Editing a minibinder against a YbjN domain-containing protein

The target is a YbjN domain-containing protein from Gleimia hominis.

Target sequence: MSDLTVTFDRVKAAAQRLKWDFDVAEGEETLIAGFEDAFVTVPFQPEVLTCVTFDPNTAVPMDQFDAVAAWANQWNTTCLYGNAYAKVNEHAGNVALVTSAGVPIHEGATDAQLDSWLLTIVGACVHACAEFRAHRQAE

Starting binder: MSDDEKLKALADYAKDVGAKRDVKLFLWFAKKTFGGGELTERRREILEEVKREFPEFAEEVEEVMRAIQ

Co-folded model of the target and the binder:
Amino acid sequence: MSDLTVTFDRVKAAAQRLKWDFDVAEGEETLIAGFEDAFVTVPFQPEVLTCVTFDPNTAVPMDQFDAVAAWANQWNTTCLYGNAYAKVNEHAGNVALVTSAGVPIHEGATDAQLDSWLLTIVGACVHACAEFRAHRQAE
Amino acid sequence: MSDDEKLKALADYAKDVGAKRDVKLFLWFAKKTFGGGELTERRREILEEVKREFPEFAEEVEEVMRAIQ
């Protein structure tokens, strides 16, 4: 029987099959990449594979925190995967949208499942950032 | 947003979050975007700022500065 345990090596192999332009933070077992205007980290843990984004083009002045939070709350009521939230960036002096998604992996995965899950959690996070940026441009 | 503005944004993000993976993200972007190019005064200042804030990454920052030239 094949070993379906998800390892970081298998996560790297999935990103390679998807033809991503990515690198590895080896000491942190994390994929790092850019998609459109969003920066992505994908930390691996035995229990869960997670995507977190940072998109500096979502940043707004501090006085718009409530608007970002309201948008994120509305987004969260309709999305199937992941969540969005407003983050105060003290050093930058702004508020930006952060998105994250995860999938439990402790029961293992086939290569096809892993490819699909990785694409899904990253795609959901990047899509949310893109939708927020489009919303801002329409205002 | 310009690549220089993105570099600053990623440096500030690493400082705001404080996670090692976000410092690695910053360094990855710097090398990928500016490698083989020019180490301008602004780029040097931003990289030095990250080096000061995260001294455990000092050698990696120096490697990136050398890669940028």

All structures and effects here come from computation, without any lab measurement.

Problem 1. The binder's A11, in helix 1, has no steady contact with the target. Is predicted binding enhanced by A11G?

Solution. No, it is essentially unaltered. Glycine makes no contact either, so the lost methyl group probably matters little. The starting binder remains the working design.

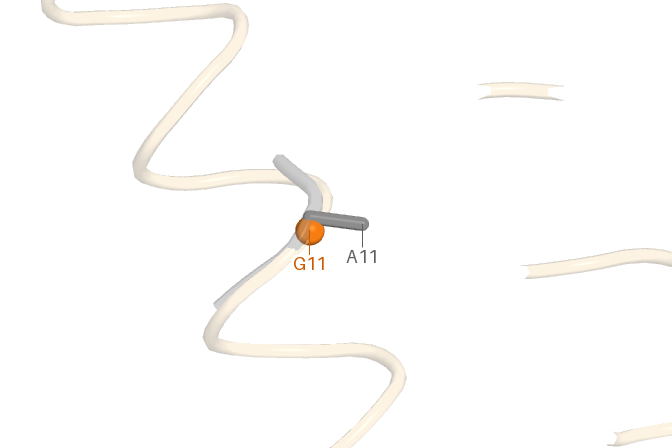
A11G, with no target residue near enough to draw; close-ups show old side chains in gray, new ones in orange and target residues in blue. In every panel, a dashed line is a polar contact in that particular model; the discussion ignores those that don't recur across predictions.

Problem 2. W28, in binder helix 2, lies against the target's D23, I32 and A33. True or false: W28Y would cost some predicted binding.

Solution. True, and the edit is dropped. Tyrosine keeps D23 and I32 but loses A33, although binder K6 gains a salt bridge to target D37 and binder L25 reaches I32. Tryptophan's broader ring probably covers this strand surface better.

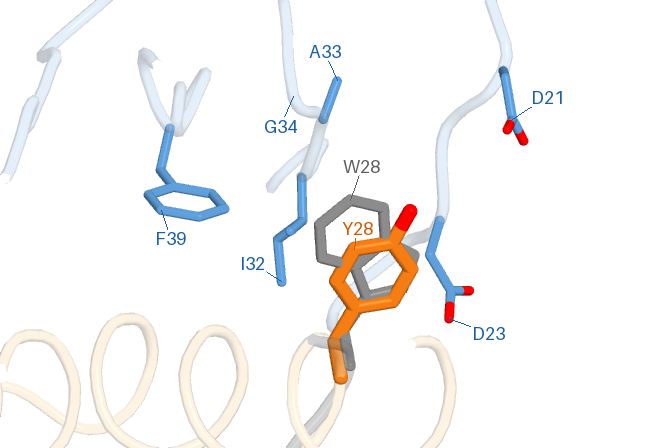
W28Y beside target D23, I32 and A33.

Problem 3. Binder K6 grazes target D37 and F39, A9 meets F54 and P56, D22 brushes T41, and L25 rests on F39. Does K6H+A9S+D22K+L25K help or hurt in the prediction?

Solution. It hurts badly and is discarded. No reliable bound arrangement emerges. Putting charged lysine against the target's nonpolar F39 is a plausible cause, but the edits cannot be separated.

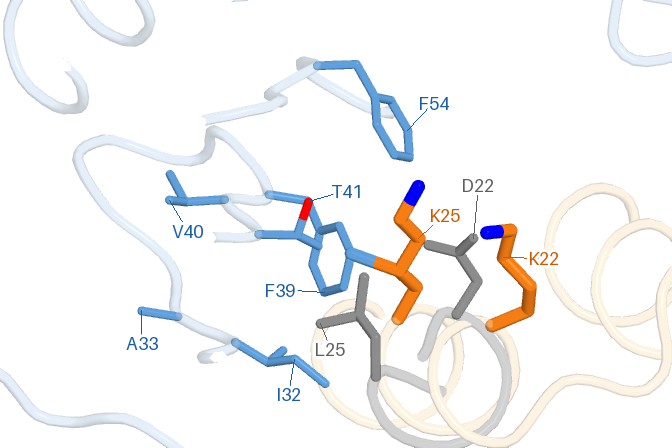
L25K and D22K near target I32, F39 and T41.

Problem 4. Binder D12, in helix 1, touches the target's loop residues H91 and A92. Would D12T be predicted to bind better or worse than the working design?

Solution. Worse, so aspartate stays. Threonine touches the same residues, leaving the loss unexplained by contacts. Its branching next to the backbone may suit the helix poorly.

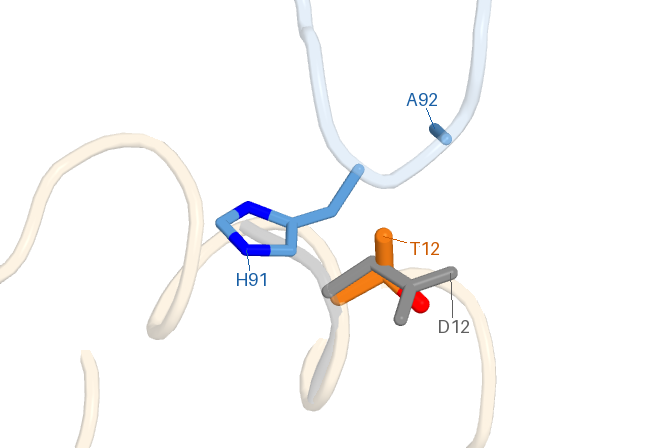
D12T beside target H91 and A92.

Problem 5. Along binder helix 1, A9 meets target F54 and P56, L10 meets F39 and F54, D12 touches H91 and A92, and D16 lies against N89 while hydrogen-bonding to E90 and H91. Does A9W+L10F+D12A+D16Y enhance predicted binding?

Solution. No, it is greatly diminished, and the set is rejected. The binder has no dependable placement. Three new aromatic rings may crowd this face, though no single edit can be blamed.

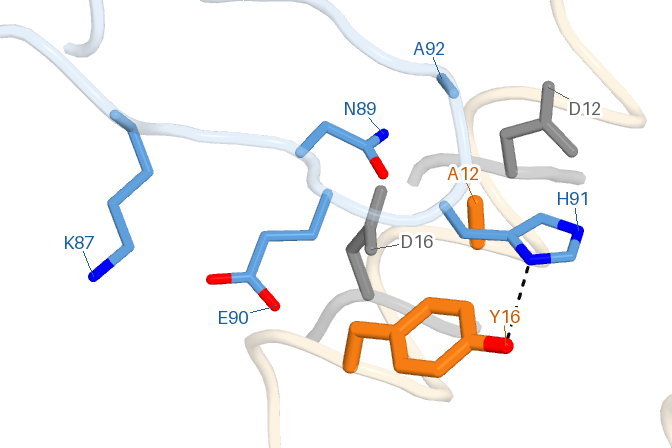
D16Y and D12A near target N89, E90, H91 and A92.

Problem 6. Binder M1 touches target P56, Y13 rests on F54, and D12 and D16 meet the loop around H91. True or false: M1R+D12N+Y13A+D16T would weaken modelled binding.

Solution. True, severely, and the working design stands. The complex cannot be modelled with confidence. Removing the binder's ring from target F54 could sacrifice nonpolar packing, but the other edits may contribute.

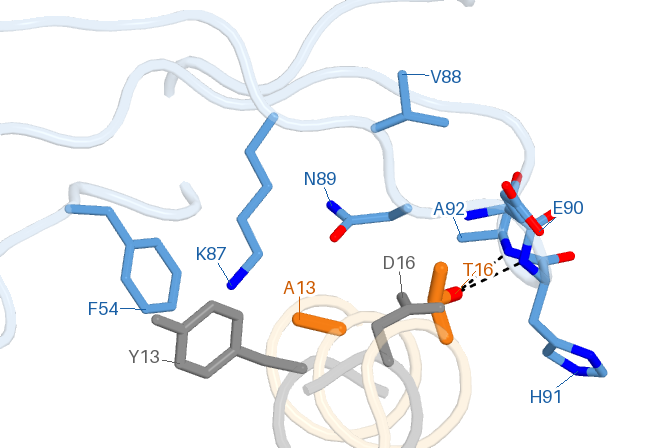
D16T and Y13A near target F54, N89, E90 and H91.

Problem 7. In binder helix 1, K15 lies against target H91, and V17 just reaches K87. Does K15M+V17T help or hurt predicted binding?

Solution. It helps, and the pair enters the working design. Both positions keep their partners, while binder L25 gains contact with target I32. Uncharged methionine may suit the histidine ring, and threonine offers a polar group near lysine, but either edit could be responsible.

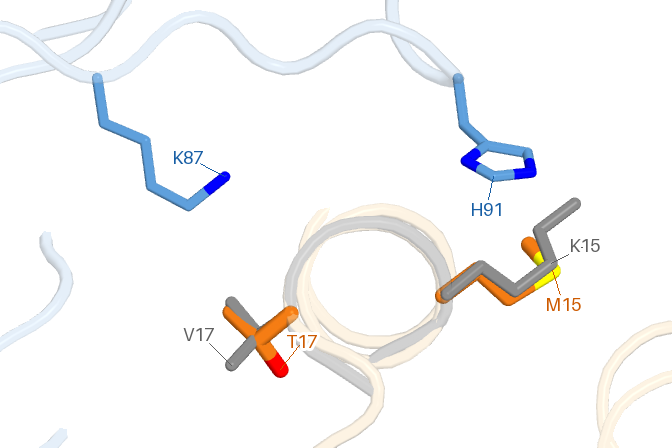
K15M and V17T with target H91 and K87.

Problem 8. R21, in binder helix 2, lies against the target's strand residues T30 and T41. Is R21K expected to bind better or worse than the working design?

Solution. Better, and it is carried forward. Lysine hydrogen-bonds to T41, though the T30 contact fades and binder W28 loses target G34. The charge is unchanged, so the gain may come from lysine's compact tip fitting the threonine hydroxyl better.

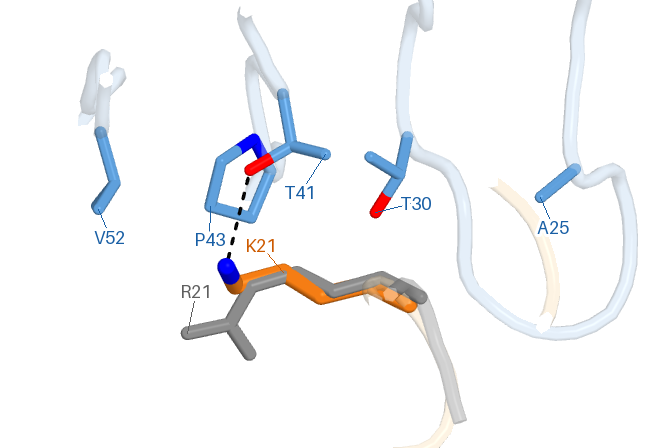
R21K near target T30, T41 and P43.

Problem 9. Binder D12 touches target H91 and A92, while R42, in helix 3, has no lasting target contact. Is computed binding enhanced by D12Y+R42E?

Solution. No, it is about the same, and neither edit is kept. Tyrosine meets the same loop residues, and the reversed charge at 42 finds no partner.

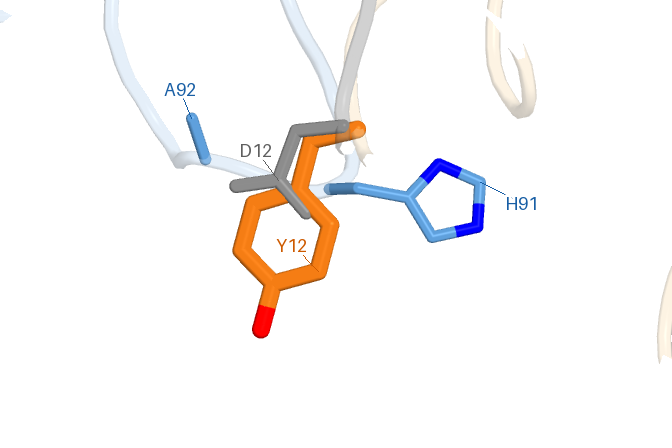
D12Y, from D12Y+R42E, beside target H91 and A92.

Problem 10. Binder K6 skims target D37 and F39, and L25 now sits against F39 and T41. True or false: K6N+L25W would cost some predicted binding.

Solution. True; the loss is large and the pair is dropped. No trustworthy docking remains. Together with step 3, this suggests that position 25 needs a moderate-sized nonpolar side chain, although both steps also remove the binder's K6.

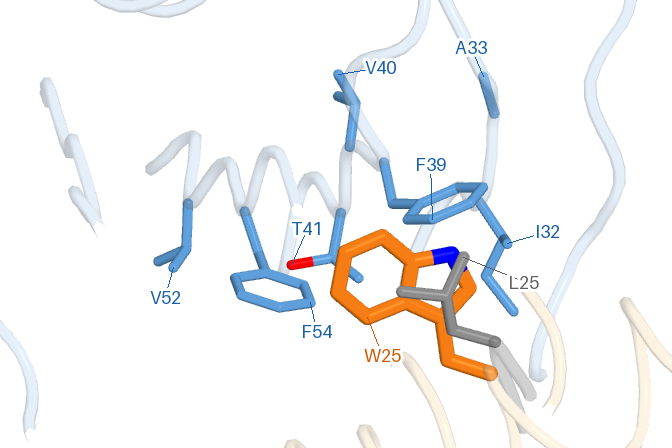
L25W among target I32, F39, T41 and F54.

Problem 11. Binder D12 still meets target H91 and A92. Does D12Y alone help or hurt predicted binding?

Solution. Neither, so it is set aside. Tyrosine keeps those partners, while binder K21 reaches target T30 and binder W28 regains G34. The loop apparently needs no negative charge at this position.

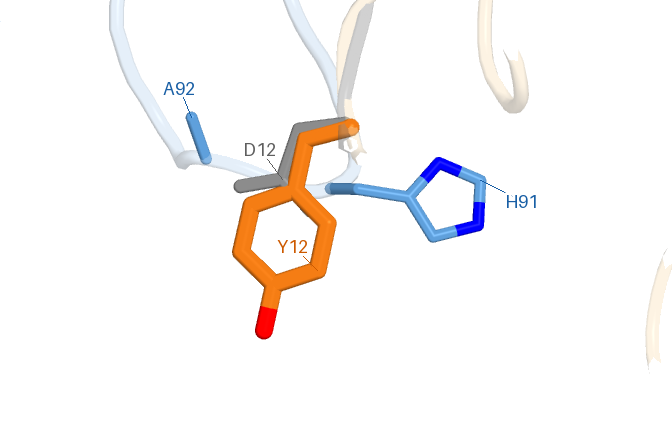
D12Y alone beside target H91 and A92.

Problem 12. A58, in binder helix 4, makes no steady target contact. Would A58S be predicted to bind better or worse than the working design?

Solution. About the same, and alanine stays. Serine also remains off the interface, which probably explains the result. Binder K21 touches target T30 again, without evident benefit.

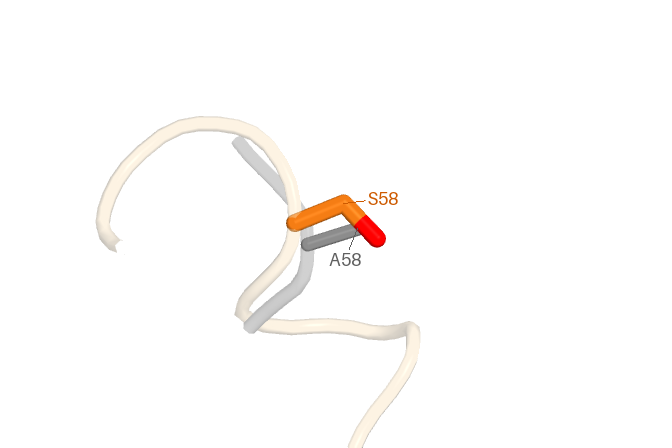
A58S, with no target residue near enough to draw.

Problem 13. K20, early in binder helix 2, lies against target E28. Is predicted binding enhanced by K20H?

Solution. No, it is essentially unaltered, and the edit is not adopted. Histidine keeps the contact and hydrogen-bonds to E28, and binder K21 touches target T30. The new bond may merely offset losing lysine's attraction to the acid.

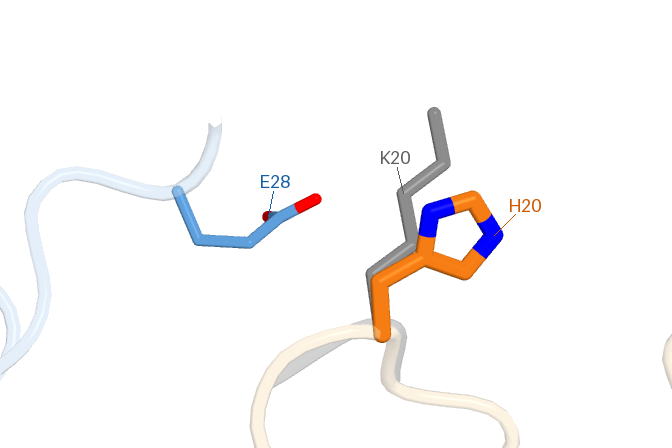
K20H beside target E28.

Problem 14. Binder L10 contacts target F39 and F54, while D16 touches N89 and hydrogen-bonds to the E90 and H91 backbone and to H91 itself. True or false: L10A+D16Y would reduce predicted binding.

Solution. True, by a wide margin, so the pair is discarded. Alanine loses F54. Tyrosine lies against target K87, N89 and E90 without the hydrogen bonds, and binder W28 loses target F39. Poorer nonpolar packing, bulk at the loop, or both could be responsible.

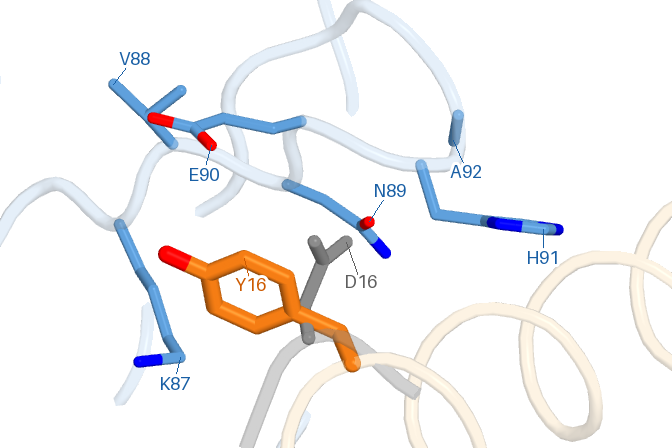
D16Y near target K87, N89, E90 and H91.

Problem 15. Binder D16 has those same contacts with target N89, E90 and H91. Does D16S help or hurt in the prediction?

Solution. Neither, and aspartate stays. Serine touches only N89, and binder Y13 loses a contact with target K87. The hydrogen bonds thus seem dispensable, perhaps because aspartate also brings a negative charge close to E90. Their loss alone is therefore unlikely to explain step 14.

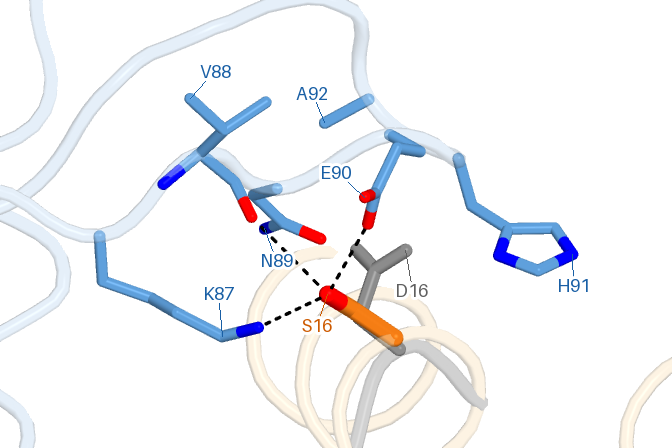
D16S near target N89, E90 and H91.

Problem 16. Binder D12 touches target H91 and A92, K20 meets E28, K24 meets A25, and L47, in helix 3, has no steady partner. Would D12Y+K20P+K24Y+L47F be predicted to bind better or worse than the working design?

Solution. Better, and all four edits are kept. Y12 and P20 retain their positions' partners, Y24 spans target A25 and E28, and F47 stays off the interface. Binder K21 gains target T30, while binder A9 loses P56. Tyrosine at 24 may cover more surface, and proline may steady the start of helix 2. Neither is tested alone, and D12Y by itself was neutral.

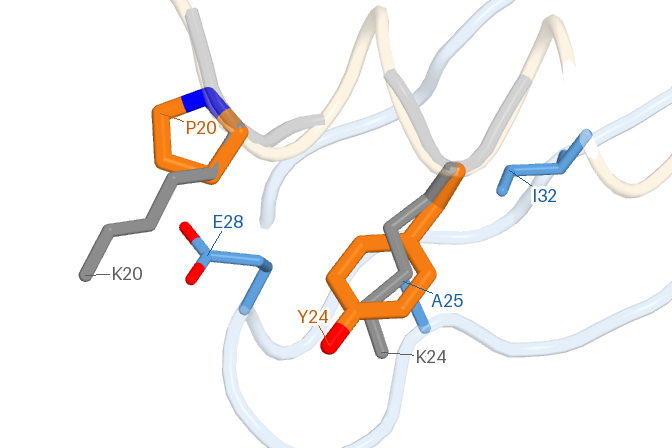
K24Y and K20P near target A25 and E28.

Problem 17. Binder A9 and Y13 both rest on target F54, and Y13 also touches K87. Is predicted binding enhanced by A9V+Y13F?

Solution. No, it falls sharply, and the pair is rejected. Valine adds target P56 and phenylalanine keeps tyrosine's partners, but binder K21 no longer lies against target T41. These contacts hardly explain so large a loss. Valine may wedge the helix outward, or tyrosine's hydroxyl may matter near K87.

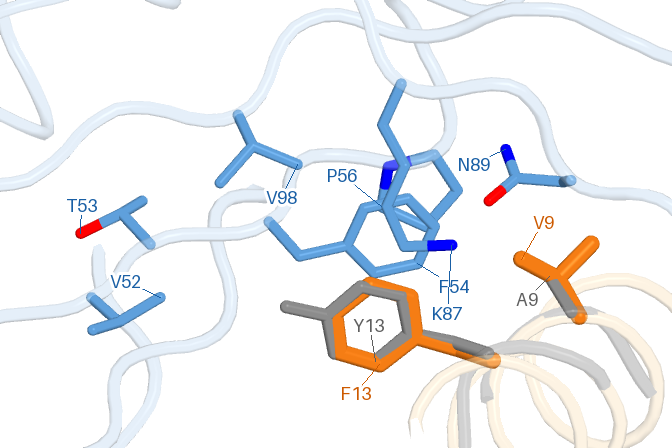
Y13F and A9V near target F54, P56 and K87.

The best design comes from step 16. It carries D12Y+K15M+V17T+K20P+R21K+K24Y+L47F and is predicted to bind far better than the starting binder.

Final binder: MSDDEKLKALAYYAMDTGAPKDVYLFLWFAKKTFGGGELTERRREIFEEVKREFPEFAEEVEEVMRAIQ

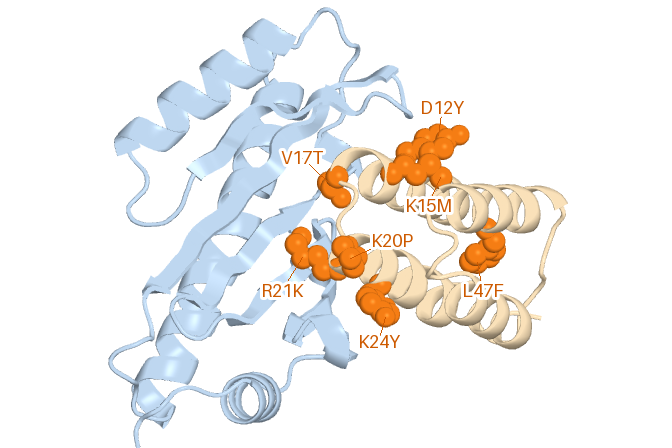
The final complex, with the target in pale blue, the binder in pale orange and side chains that differ from the start as orange spheres.

The predictions favor a binder whose first two helices cover the target's nonpolar I32, F39 and F54. On the binder, that means tryptophan over tyrosine at 28 and, judging from combined edits, keeping alanine at 9, leucine at 10 and 25, and tyrosine at 13. Binder F29 on target F39 and the salt bridge from binder K32 to target D21 persist but are untested.

Around this patch, the predictions prefer lysine to arginine at binder position 21, where it hydrogen-bonds to target T41. They favor M15 with T17 near target H91 and K87, and P20 with Y24 near target E28, though only within their sets of edits. Facing the target's H91 loop, the binder accepts aspartate or tyrosine at 12 and aspartate or serine at 16.

They disfavor threonine at binder position 12, and combinations that add charge or bulk at 25, resize 9 or 10, or replace Y13. An extra contact or hydrogen bond does not by itself promise stronger predicted binding.